Scientist: The target is 11-beta-hydroxysteroid dehydrogenase-like 2 from Eumeta variegata, possibly just one domain of it: MSFTNKVVIVTGSSSGIGASTAILFAREGAKVTITGRNVEKLNKVEKEIDKLTGNKPLAIVADISKEDDAIGIVNKTVSHFGKLDVLVNNAGVVSYRGIFDSDYLTEFDRIMSTNLRAAATMTYAAMPHLVTTRAT

The starting binder is an antibody Fv: VH: EVQLEQSGAELMKPGASVKISCKATGYNFLKSYMEWIKQRPGHSLEWIGEIFPGNGGTYYNEKVKGKVTFTADASSNTAYMQLSSLTSEDSAVYYCARNERLIFYWGQGTTLTVSS VL: DIELTQSPATLSVTPGDSVSLSCRASQSVIDLLHWYQQKSHESPRLLIKYASQLMSGIPSRFSGSGSGTDFTLSINSVETEDFGVYFCQQGLLDPYTFGGGTKLDIK

Predicted structure:
Amino acid sequence: MSFTNKVVIVTGSSSGIGASTAILFAREGAKVTITGRNVEKLNKVEKEIDKLTGNKPLAIVADISKEDDAIGIVNKTVSHFGKLDVLVNNAGVVSYRGIFDSDYLTEFDRIMSTNLRAAATMTYAAMPHLVTTRAT
Amino acid sequence: EVQLEQSGAELMKPGASVKISCKATGYNFLKSYMEWIKQRPGHSLEWIGEIFPGNGGTYYNEKVKGKVTFTADASSNTAYMQLSSLTSEDSAVYYCARNERLIFYWGQGTTLTVSS
Amino acid sequence: DIELTQSPATLSVTPGDSVSLSCRASQSVIDLLHWYQQKSHESPRLLIKYASQLMSGIPSRFSGSGSGTDFTLSINSVETEDFGVYFCQQGLLDPYTFGGGTKLDIK
């Protein structure tokens, strides 16, 4: 499958499955935005995509649990590439807390901010641009 | 056509420093990463790090930080690796390699022997 | 760091035998896994790039398969020139890493 000239955001793409997903899209010709909280890991993925394809991705250091960061990823992507075709909501964390741990509810809120609320925020911010791309 | 010619074998004393060269021909030296790889006798290969000659950017394996310094000379199309404070653990064959789309194309190797 | 585990460590065969060499990654490397042959006192020779793509000039008796974490190098009808050490290498992320090697000995 070719993604030539498709603009793709992959969240949580500084490591693991997200990094692999971003690399696959780039290898298929996509213009990719990668993002994550760890600058050093993100720079490594950026470098590897550039080495593999000759085309630098857009790398954005961001915490998608913060609404302004999530919205900023979409805005910067559209500003840089001119459109958005695909959003891959990959970012997520896991935490192991028991009900008797003093930080149980705090950790629950952290997980929900990353795994659910952040994905909803990203999708909300992306929809106007995805709809515009499809309307033409 | 693409060739990486490394400097010759080195016999060094502990505590010394050595600089190994890798001269590139047949491609645009400034537009490809140069990788450095170590192989101790009877062991597998170990990536040391890389340099992008176009801007001088360097990246090192954490295991060798402080031991190794990469440089490149655009006028001679030559990459260099300097090893400092040599010990017997530094005795190995050292390779330079051109990174082409995440595939390595190797020089002939430079043997370093550190002996007291 | 992505660890690559090769097996077996040594494989002794008679010319004409067919063999398979295994490389297992500690996490998915997609197909960014390359196979090298190294003969005594030589630099590594690239045989297969991207898990399965045979390099120009490499005999068709060599083939590679796999993706993700499990990879295989196969040699159909081993010839005497094939002895040496075979390494896998992942190219997904720095630090780039190599397997420990499989030594192919001719009986």

Where do they meet?

Colleague: On a mostly helical surface. Numbering is sequential along each chain; HC and LC mark the binder's heavy and light chains, and unprefixed residues are the target's. The target lysines K44, K47 and K51 form salt bridges with a group of acids, HC E35, HC E50 and LC D94, with the target's own E48 close by. LC I30 lies against S20, I23 and L24, and LC D31 pairs with R27. All structures and binding effects here are computed, with none measured at the bench.

Scientist: Taking that design as the incumbent, does HC L102Q with LC D94Q make it a weaker binder?

Colleague: Yes, it is predicted to be weaker. LC Q94 replaces salt bridges to K44 and K47 with a hydrogen bond to K47. HC Q102 keeps L52 and hydrogen-bonds to E48 but leaves K51, while HC Y59 shifts from K47 to K44. Neutral hydrogen bonds may not repay the lost charge pairing and packing.

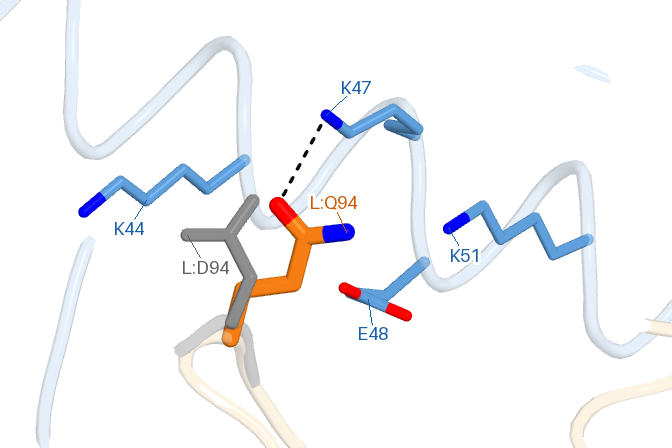
LC D94Q beside K44, K47, E48 and K51, with the old side chain gray, the new one orange and target residues blue. Here and below, any dashes link polar atoms that lie close in one sampled model; the text goes by what most predictions agree on, which may be fewer bonds.

Scientist: Does HC L102G with LC D94N hurt or help?

Colleague: It hurts badly in the prediction, and no reliable bound arrangement emerges. Glycine removes the side chain resting on K51 and L52, and asparagine removes the charge facing K44 and K47. Either loss could be responsible.

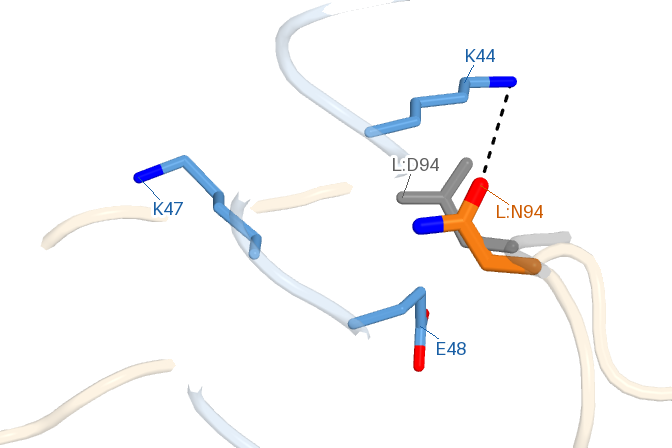
LC D94N beside K44, K47 and E48.

Scientist: How does binding shift, if at all, with LC Y50H and LC P95Q?

Colleague: Predicted binding shifts downward. LC position 50 only grazes R27 and L52 either way, and LC Q95 loses a faint touch on K44. Nearby, LC D94 gains a salt bridge to K51 but stops packing against K44, and LC L92 leaves I23. The proline may help hold this loop in shape.

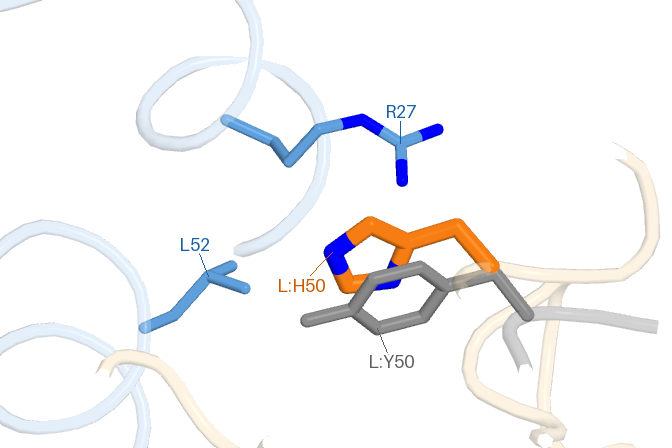
LC Y50H beside R27 and L52.

Scientist: What is the expected effect of HC E50K with LC D94F?

Colleague: It is expected to diminish binding greatly, and the complex cannot be placed with confidence. Between them, the original acids pair with all three lysines. Removing both and adding a positive charge probably turns attraction into repulsion.

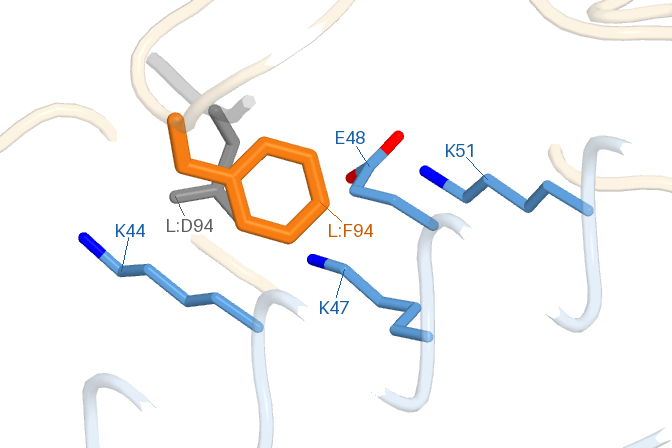
LC D94F laid onto the incumbent's pose, with K44, K47, E48 and K51.

Scientist: Do HC Y33F and LC D94N weaken binding?

Colleague: Yes, the candidate is predicted to be far weaker, with no dependable pose. HC Y33, which lies against K47 and K51, loses only its hydroxyl. Every candidate so far that neutralizes LC D94 does worse, which points to that charge, although none changes it alone.

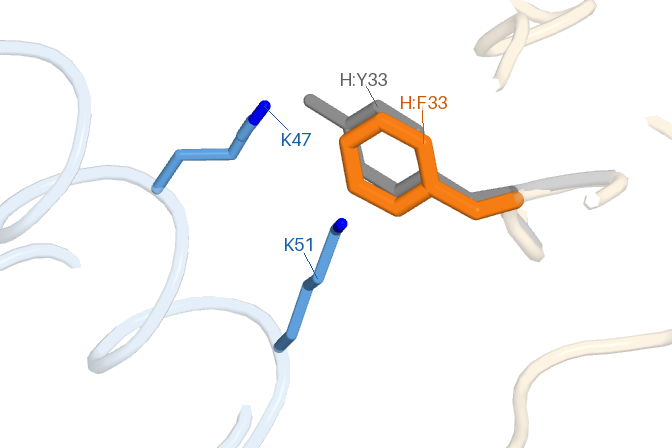
HC Y33F laid onto the incumbent's pose, with K47 and K51.

Scientist: Tell me whether HC Y33D with LC I30P hurts or helps.

Colleague: It hurts modelled binding severely, leaving the pose uncertain. Aspartate offers charge but removes the ring against K47 and K51. Proline replaces the isoleucine covering S20, I23 and L24 and restricts the backbone, so two packing patches may suffer at once.

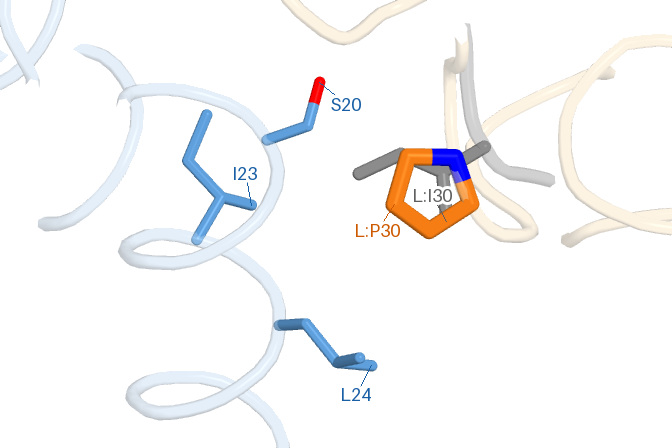
LC I30P beside S20, I23 and L24.

Scientist: Is there any shift with HC N99D and LC Y50F?

Colleague: Computed binding shifts upward. HC N99 hardly reaches K51, whereas aspartate packs against it and forms a salt bridge. LC F50, lacking the hydroxyl, settles onto L52. An acid suits the lysine and a nonpolar ring suits the leucine, so both may contribute. This candidate becomes the incumbent.

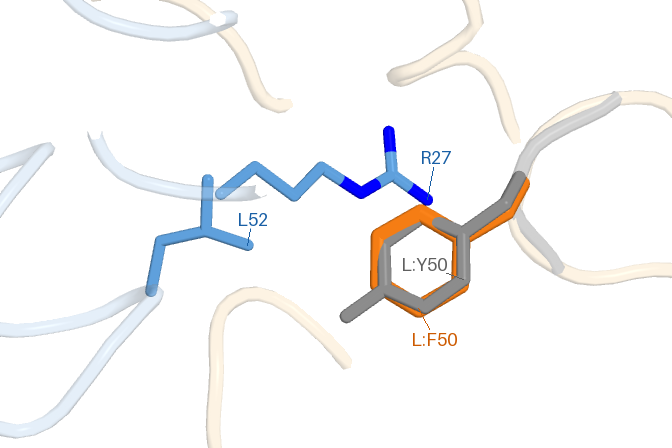
LC Y50F beside R27 and L52.

Scientist: What should I expect from LC G91P with LC Y96S?

Colleague: It is expected to diminish binding. LC Y96 hydrogen-bonds to E48 and K51 and rests against E48; serine appears too short for that. LC P91 loses glycine's slight touch on E48, and LC F50 leaves L52. New contacts, including HC R101 against T53, apparently do not compensate.

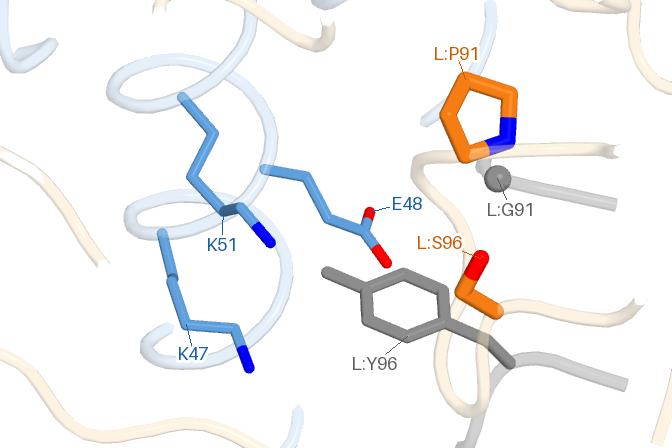
LC Y96S and LC G91P beside K47, E48 and K51.

Scientist: Is the binder weaker with HC R101F and LC L92N?

Colleague: Yes, weaker by prediction. HC position 101 stays marginal to K51 and L52. The clearer difference is at LC position 92, where leucine packs against I23 but asparagine only brushes it, S20 and E48. A small amide probably covers that nonpolar side chain poorly.

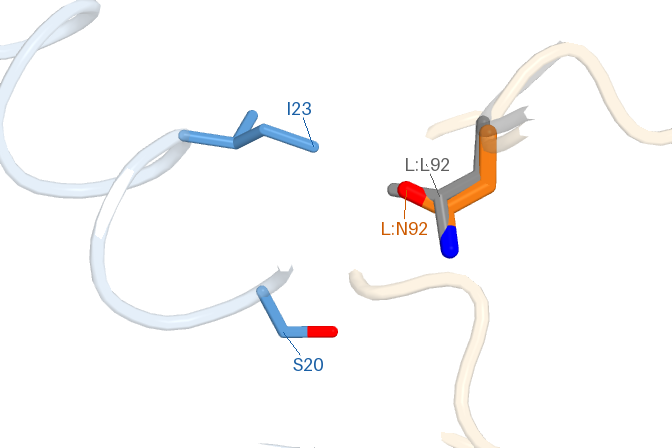
LC L92N beside S20 and I23.

Scientist: Do HC Y33W and LC L92F hurt or help?

Colleague: They help predicted binding, and both enter the incumbent. HC W33 keeps K47 and K51, offering a broader ring to their hydrocarbon stems. LC F92 keeps I23 and extends to S20. Fuller coverage is a plausible reason, but the credit cannot be divided.

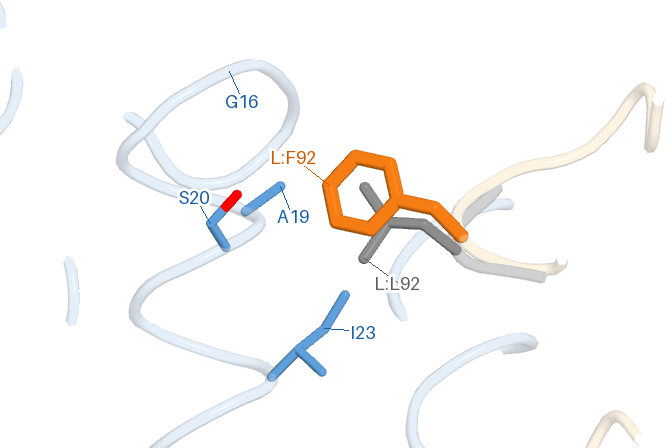
LC L92F beside G16, A19, S20 and I23.

Scientist: How does binding move, if at all, with LC I30S and LC F92L?

Colleague: It moves downward in the model. Serine retains only a trace of contact with L24, where isoleucine covers S20, I23 and L24, and returning to leucine gives up S20. LC L93 also leaves V45, though LC F50 gains R27. This largely nonpolar patch seems to need the bulk.

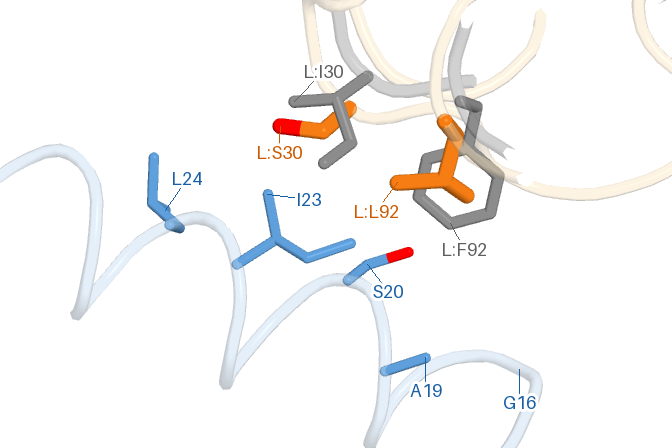
LC F92L and LC I30S beside G16, A19, S20, I23 and L24.

Scientist: Briefly, what is the expected effect of HC E35T with HC D99W?

Colleague: It is expected to diminish binding sharply. Both acids lose their salt bridges to K51. The tryptophan still lies against that lysine, but HC L102 comes away from K51 and L52. Lost charge and crowding by the new ring are both possible causes.

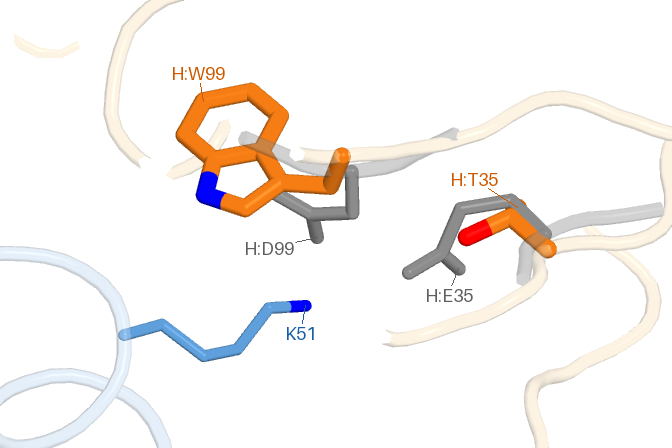
HC D99W and HC E35T beside K51.

Scientist: Does HC E50D with LC L93Y give a weaker binder?

Colleague: Yes, the prediction is weaker. The shorter acid keeps its salt bridges to K47 and K51 but loses glutamate's packing against K47. LC Y93 meets V45 as leucine does, while LC Y96 stops packing against E48. Side-chain fit seems to matter even when charge is preserved.

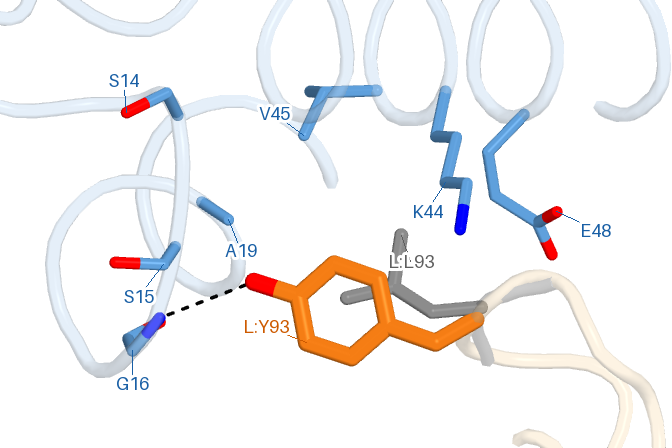
LC L93Y with nearby target residues, including K44, V45 and E48.

Scientist: Would HC Y59Q with LC F92H hurt or help?

Colleague: Neither; predicted binding is about the same, and the incumbent stays. HC Q59 largely lets go of K47. LC H92 trades S20 and I23 for packing and a hydrogen bond with E48, which LC Y96 releases. The backbones of LC L93 and LC D94 gain hydrogen bonds to E48 and K44, respectively, so gains may offset losses.

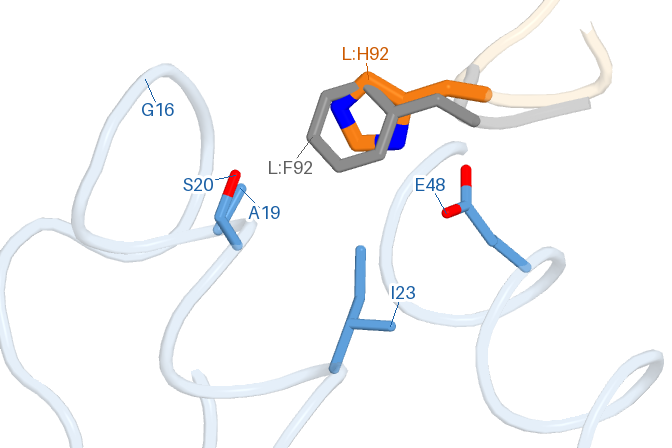
LC F92H beside G16, A19, S20, I23 and E48.

Scientist: Does binding shift with LC D31E and LC G91D?

Colleague: It shifts far downward in the prediction, with no trustworthy pose. LC D31 pairs with R27, and glutamate keeps the charge but changes the reach. LC D91 introduces an acid where glycine skims E48, so repulsion is a reasonable, unconfirmed explanation.

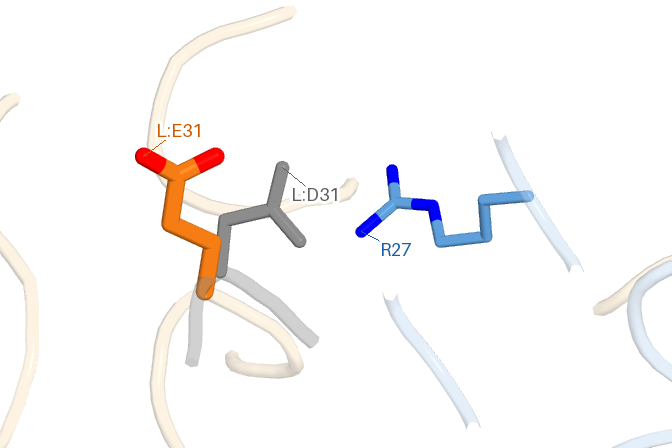
LC D31E laid onto the incumbent's pose, with R27.

Scientist: What effect is expected from HC E35W with LC G91I?

Colleague: They are expected to enhance binding, and both are carried forward. The contacts do not explain why: HC W35 gives up a salt bridge and scarcely meets K51, while LC I91 touches E48 as lightly as glycine does. K51 still has HC E50 and HC D99, which may make a third acid dispensable.

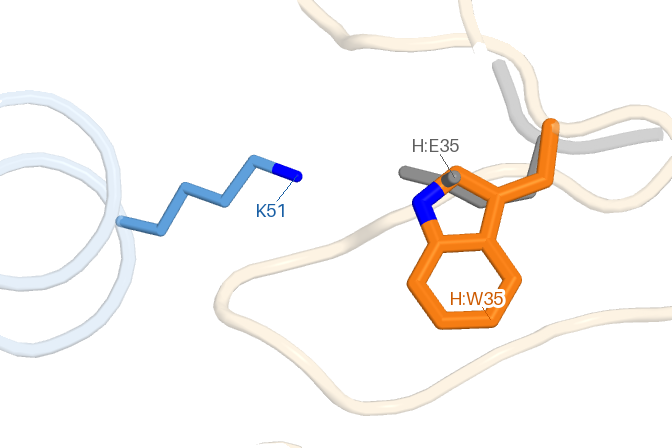
HC E35W beside K51.

Scientist: Do HC Y59W and LC S28K make the binder weaker?

Colleague: No, predicted binding is essentially unchanged, so neither is kept. HC W59 spreads from K47 onto N43 and K44, while LC position 28 has no lasting target contact before or after. A wider footprint need not bring a gain.

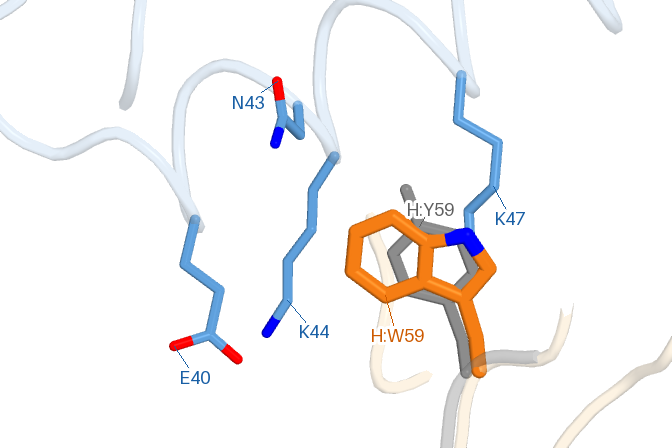
HC Y59W beside E40, N43, K44 and K47.

Scientist: Which design is best overall?

Colleague: The one carrying HC Y33W, HC E35W, HC N99D, LC Y50F, LC G91I and LC L92F. It is predicted to bind far better than the start, with a confidently modelled interface: VH: EVQLEQSGAELMKPGASVKISCKATGYNFLKSWMWWIKQRPGHSLEWIGEIFPGNGGTYYNEKVKGKVTFTADASSNTAYMQLSSLTSEDSAVYYCARDERLIFYWGQGTTLTVSS VL: DIELTQSPATLSVTPGDSVSLSCRASQSVIDLLHWYQQKSHESPRLLIKFASQLMSGIPSRFSGSGSGTDFTLSINSVETEDFGVYFCQQIFLDPYTFGGGTKLDIK

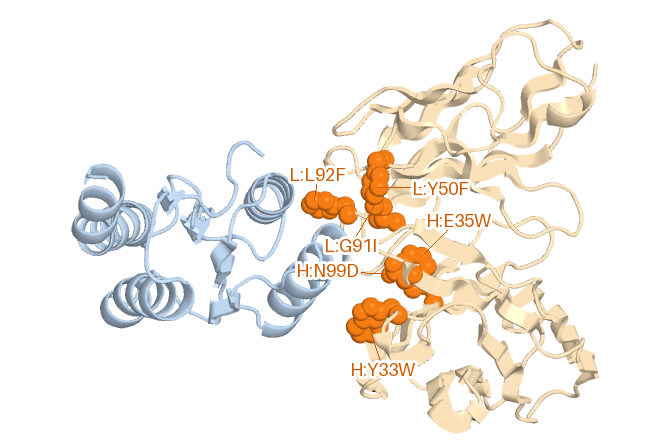
The final complex, with the target pale blue, the binder pale orange and side chains that differ from the start as orange spheres.

Scientist: What does this target want from a binder?

Colleague: The predictions favor acids facing its positive charges: LC D94 at K44 and K47, HC E50 at K47 and K51, HC D99 at K51, and LC D31 at R27. They also favor a broad ring at HC position 33 along the lysine stems, and LC Y96 hydrogen-bonding to E48 and K51.

Around these, they favor nonpolar cover: LC I30 and LC F92 over the I23 patch, LC L93 at V45, and HC L102 and LC F50 at L52. Bulky nonpolar residues at HC position 35 and LC position 91 do well together, and HC position 59 appears tolerant.

They argue against neutralizing LC D94, putting a positive charge among the lysines or an acid at LC position 91, shrinking the packing side chains, and adding or removing prolines in the LC contact loops. Since the mutations all come in pairs, each single-position preference remains an inference.